Substitutions in a minibinder against a DUF3303 domain

A phenylalanine flanked by two glutamates marks one side of the binding site on the target, a DUF3303 domain-containing protein from an Ignavibacteriota bacterium. The starting design was a helical minibinder of 90 residues. All structures and binding effects described here came from calculation, not experiment. Each round altered the baseline, the best design up to that point.

Target sequence: MDRYLVESIHTKEEYLKLNRCIDARGYITHCDWGCTSGIHTGWVIIEADSEFEALLSVPPLVRRNARAVRLNKFTPGMIQSFHEKEINT

Starting binder: SNLYLSMLINNAKNKGFTKLAKVLEEFKKELKKYAKFINESIMKEEDKVIEIAVKILKLSKKNKKKIKKLVKKAKKQAKKVIKKLKKLAQ

Backbone model:
């Protein structure tokens, strides 16, 4: 199971429809939103076993322009391994 | 986890749509079981289950015949999606 940053970019029309959709209220309050900064985008981190599974968390109304990015953390050991590989070639 | 589907299940339970909630719970379980095989085609077919569920949730419980018909339709569509998923997993 991996962590996915799910980003949904929306139009003004999609936002208005989503706000009127009582079934999406929990989604709206669960996500982080950029609208006060002029960025018409919602973000949420979802644990999933695939990109498409993560995208199922997005209401269909705003799913069209959604994307899921698999998140990685780099440990010091991983960074050292990258350095060693660079030197040895 | 499927955030929106989980939210719809809770909404169905809160409104007393018990049969719909059961259909969606089983659907969510099966989607999770075969999560690695979900592709764009499966996602579009899942959307159809969601659309039916949302339609039911907007109805008054007085519409008993319509609700029963739509729940049966949602169950049939959910089974269709899971059948497709199982075939992809073979």

1. N39L was predicted to bind far more weakly. Binder Asn39, in a loop, had only grazed target Phe52, and the leucine variant could not be placed reliably. So slight a contact did not explain the loss.

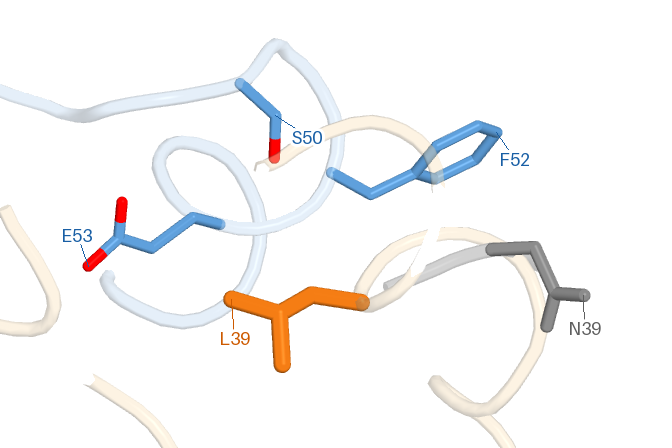
N39L overlaid on the earlier pose near target Phe52, with the old side chain gray, the new one orange and target residues blue. These views use one predicted model apiece and draw its polar contacts as dashes; the description keeps to bonds found in a majority of the models.

2. With S1F and D47Q together, computed binding went down. Binder Phe1 kept a backbone hydrogen bond to target Glu47 but lost one to Ser57, while binder Gln47 touched target Leu61 as well as Pro60. The binder also moved, and neither substitution could be blamed alone.

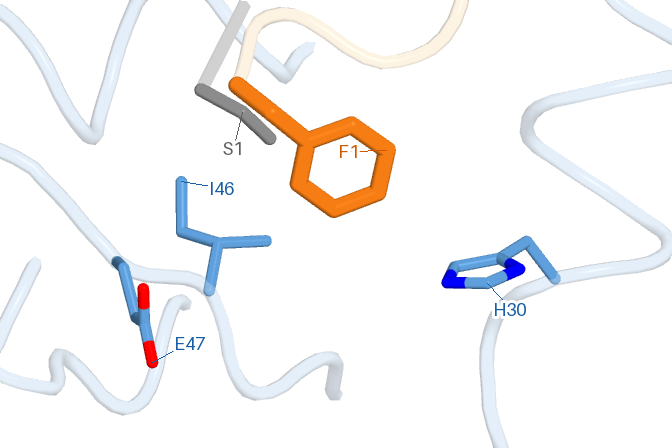
S1F beside target His30, Ile46 and Glu47.

3. I50V left predicted binding about the same and was not kept. Despite some repositioning of the binder, the smaller side chain in its third helix still reached target Pro60.

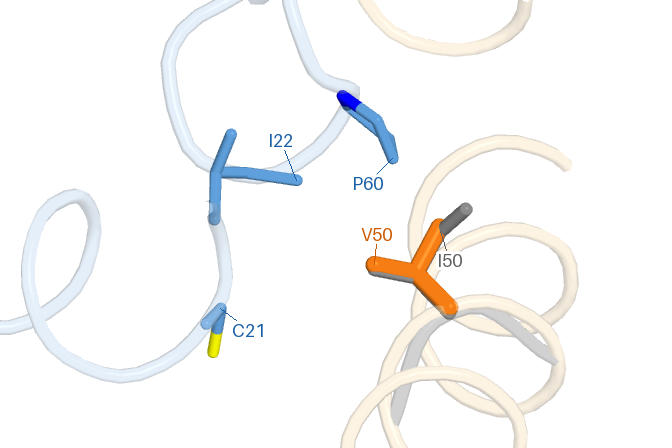
I50V near target Pro60, with the old binder overlaid on the new pose.

4. The pair E46Y and E51F was predicted to boost binding and became the baseline. In the binder's third helix, Tyr46 stayed against target Leu56 but gave up the glutamate's salt bridge to Arg63, and Phe51 made a new contact with target Pro60. Aromatic rings plausibly suited these nonpolar residues, though the credit could not be divided.

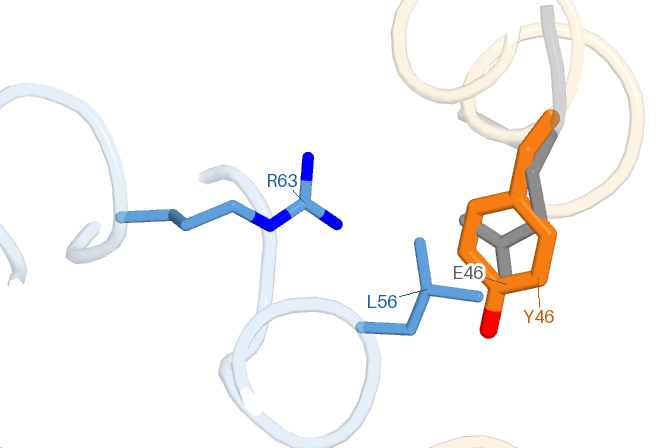
E46Y beside target Leu56 and Arg63.

5. K32Y sent computed binding sharply down. Lys32, in the binder's second helix, had formed salt bridges with target Asp49 and Glu53, whereas tyrosine merely rested against target Met1. A neutral ring seemed a poor partner for this acidic patch.

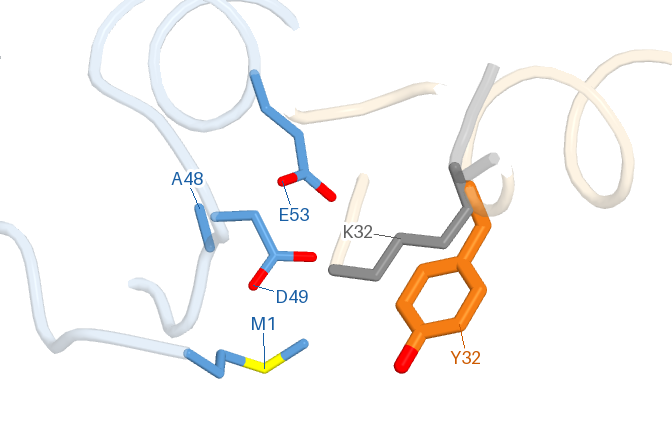
K32Y near target Met1, Asp49 and Glu53.

6. M43K was predicted to diminish binding greatly. Met43, in the binder's third helix, had nestled against target Phe52, Leu56 and Arg63; lysine only brushed Arg63. Its charge was probably unwelcome on a greasy surface bordered by another positive group.

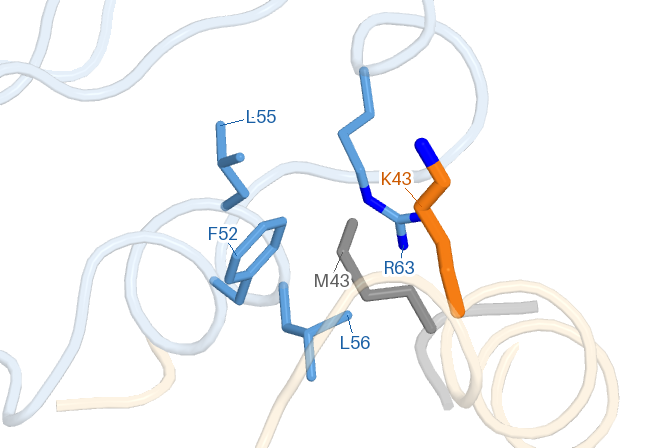
M43K among target Phe52, Leu56 and Arg63.

7. The Y4R variant was predicted to bind more tightly and was carried forward. In the binder's first helix, arginine replaced the tyrosine's hydrogen bond to target Asp23 with a salt bridge, still lay against Pro59 and Pro60, and hydrogen-bonded to the Leu56 backbone. These polar links apparently outweighed the nearby positive charge of target Arg63.

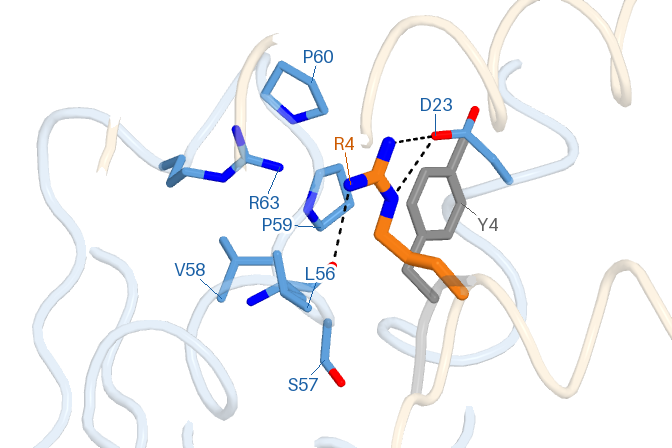
Y4R with target Asp23, Leu56, Pro59, Pro60 and Arg63.

8. Computed binding fell steeply with L8D. Leu8, in the binder's first helix, had leaned on target Asp23, but aspartate found no lasting partner. Lost packing and repulsion between the two carboxylates were likely causes.

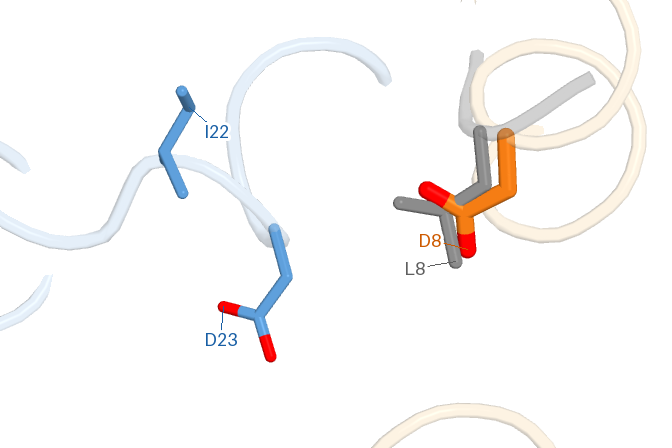
L8D beside target Ile22 and Asp23.

9. R4H was predicted to weaken binding. Binder His4 hydrogen-bonded to target Asp23, but the salt bridge and the bond to the target's Leu56 backbone were gone. The shorter, mostly neutral side chain seemed unable to serve both places.

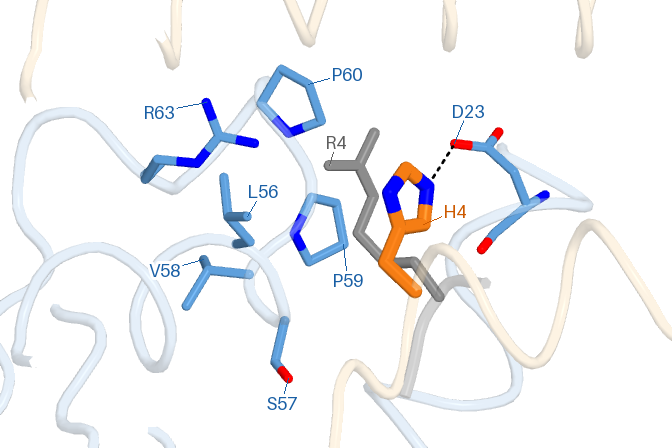
R4H with target Asp23, Leu56, Ser57 and Pro59.

10. S1N made no appreciable difference to computed binding, so serine stayed. The binder's first residue bonded to target Glu47 through backbone atoms, which asparagine supplied equally well.

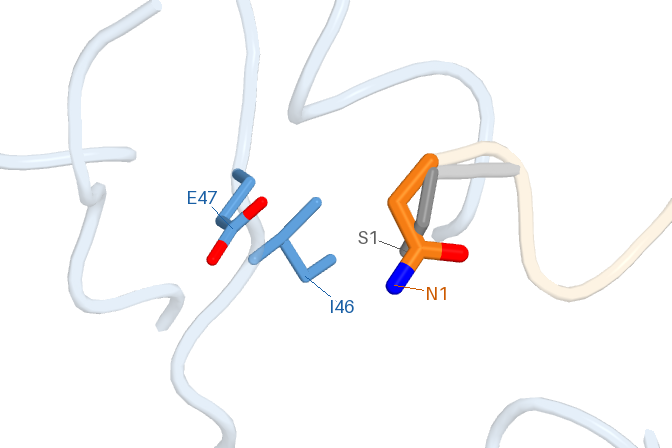
S1N beside target Ile46 and Glu47.

11. With V54E, computed binding went up, giving a new baseline. Val54, in the binder's third helix, had simply touched target Asp23. Glutamate lay along target Cys21 and Ile22 and hydrogen-bonded to the backbone of Ile22 and Asp23. A carboxylate is a good acceptor for backbone amides, which may have more than offset the neighboring charge of Asp23.

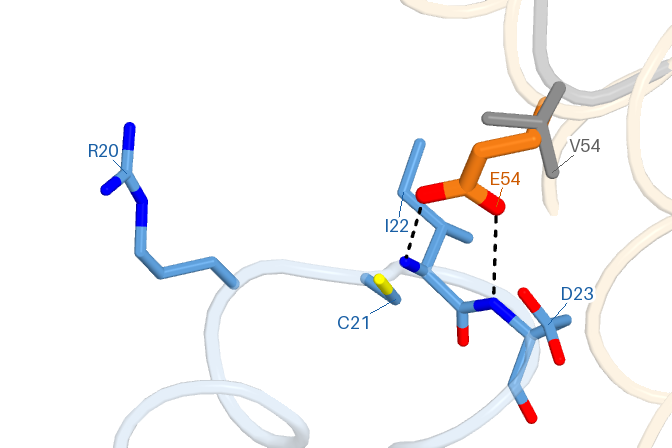
V54E beside target Cys21, Ile22 and Asp23.

12. The Y46F variant was predicted to bind more weakly. The binder's ring still met target Leu56 but no longer hydrogen-bonded to its backbone. Since only a hydroxyl had been removed, that group appeared to contribute, although contacts elsewhere changed too.

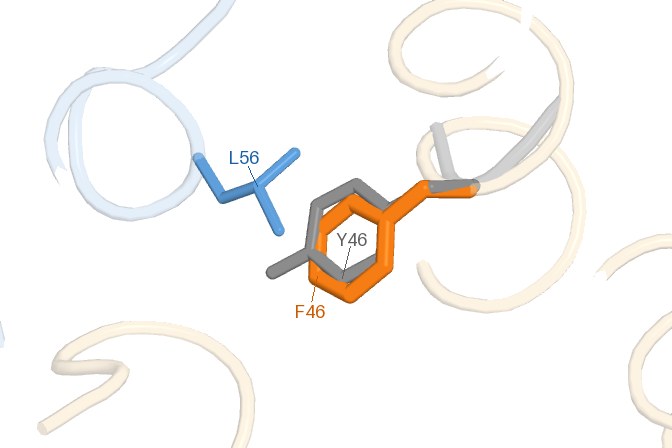
Y46F against target Leu56.

13. D47N caused a large drop in predicted binding. In the baseline, Asp47 of the binder's third helix touched target Pro60 and formed a salt bridge with Arg63. The asparagine variant had no dependable placement. Because the two side chains are similar in size, the missing charge was the likely reason.

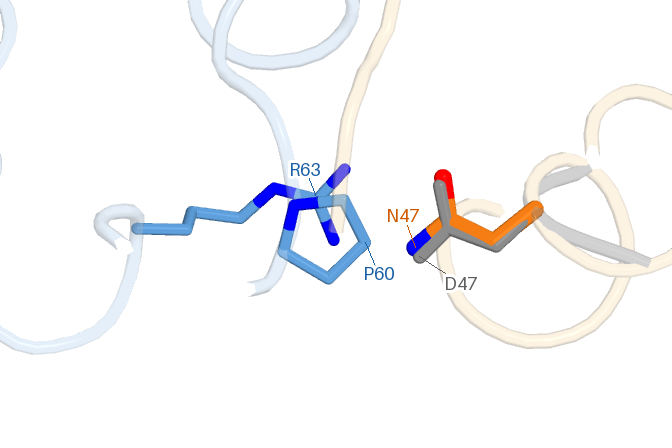
D47N overlaid on the earlier pose near target Pro60 and Arg63.

14. R4F lowered computed binding. Binder Phe4 covered target Asp23, Ala24, Ser57, Pro59 and Pro60, but lacked the arginine's salt bridge and its hydrogen bonds to the target's Leu56 and Val58 backbone. As with tyrosine and histidine, a ring seemed no match for the long, charged donor.

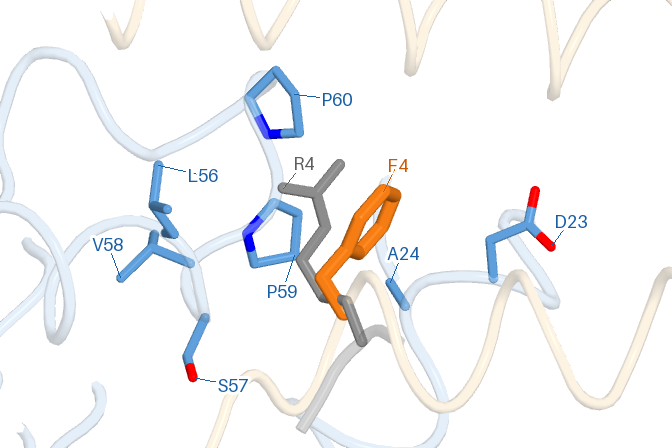
R4F with target Asp23, Ala24, Ser57, Pro59 and Pro60.

15. N2F was predicted to diminish binding. Asn2, near the binder's N-terminus, had scarcely reached the target, whereas phenylalanine lay against target Glu53 and Leu56. However, binder Leu3 lost touch with target Tyr27, and binder Arg4 lost its bond to target Val58, suggesting that the added bulk disturbed its neighbors.

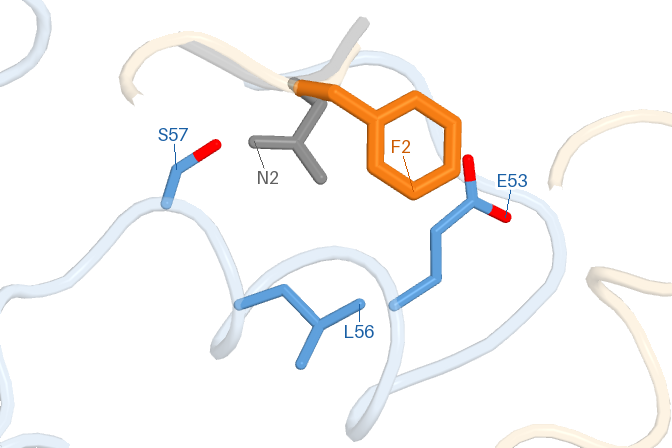
N2F near target Glu53, Leu56 and Ser57.

16. Predicted binding held steady with I38L, which was not adopted. At this binder loop position, either isomer contacted target Phe52, Glu53 and Leu56, so the branching seemed unimportant.

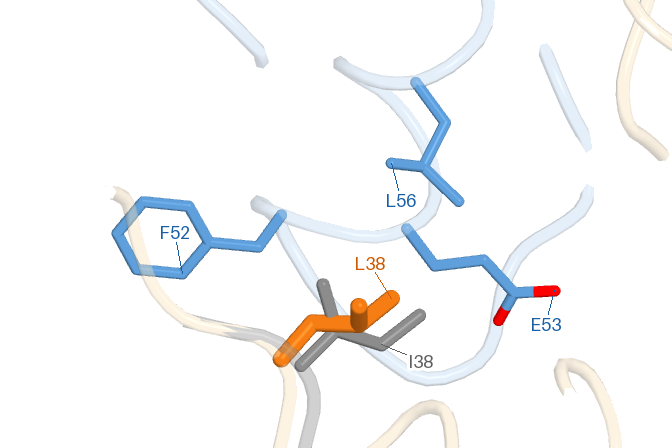
I38L against target Phe52, Glu53 and Leu56.

17. K32R left computed binding essentially unchanged, and lysine was retained. Binder Arg32 touched target Met1 but formed neither salt bridge to Asp49 or Glu53. Tyrosine had also lost both yet fared much worse, so a flexible, positive side chain near the acidic patch may have mattered more than exact pairing.

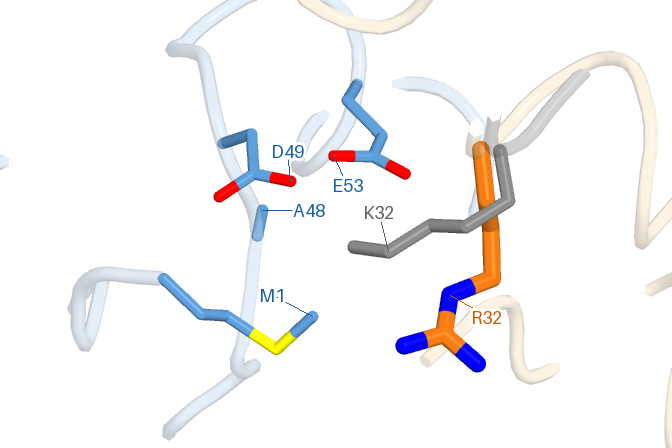
K32R near target Met1, Asp49 and Glu53.

18. Combining K32H and E54M was predicted to weaken binding severely. Neither new binder residue held a steady contact, so the salt bridges to target Asp49 and Glu53 and the hydrogen bonds to the Ile22 and Asp23 backbone vanished together. The binder moved, and its Arg4 lost hydrogen bonds too. The two effects could not be separated.

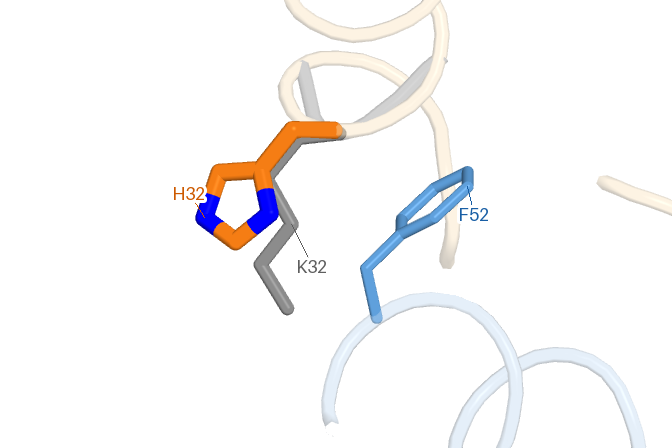
K32H near target Phe52, with the old binder overlaid on the new pose.

The best design came from round 11 and carried Y4R, E46Y, E51F and V54E. It was predicted to bind far more tightly than the start, with a confidently modelled interface, although binder Phe51 no longer made a steady target contact.

Final binder: SNLRLSMLINNAKNKGFTKLAKVLEEFKKELKKYAKFINESIMKEYDKVIFIAEKILKLSKKNKKKIKKLVKKAKKQAKKVIKKLKKLAQ

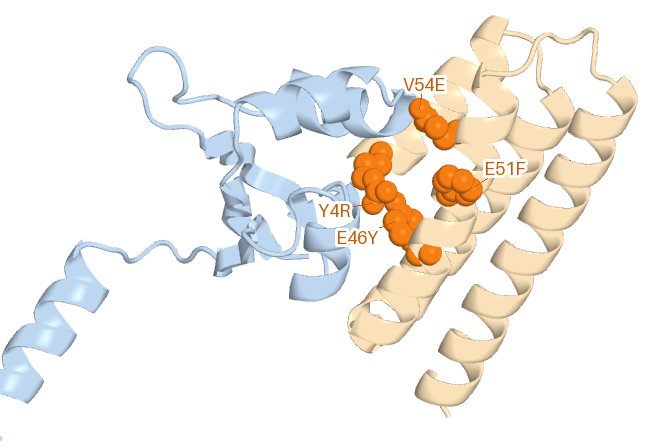
The final complex, with the target pale blue, the binder pale orange and side chains that differ from the start shown as orange spheres.

For this target, the predictions favored nonpolar packing surrounded by well-placed polar groups. Around target Ile22 and Asp23, they favored arginine at binder position 4 to pair with the aspartate and reach the Leu56 and Val58 backbone, leucine at 8, and glutamate at 54 to bond with the target backbone. Around target Phe52 and Leu56, they favored methionine at binder position 43, isoleucine or leucine at 38, and tyrosine with its hydroxyl at 46. Charges were best matched by aspartate at binder position 47, facing target Arg63, and by lysine or arginine at 32, near target Asp49 and Glu53.

The changes to avoid, by the same predictions, were rings at binder positions 2, 4 and 32, an acid at 8, leucine at 39, a positive charge at 43 and a neutral amide at 47. Conservative changes at 1 and 50 were tolerated but brought no computed gain.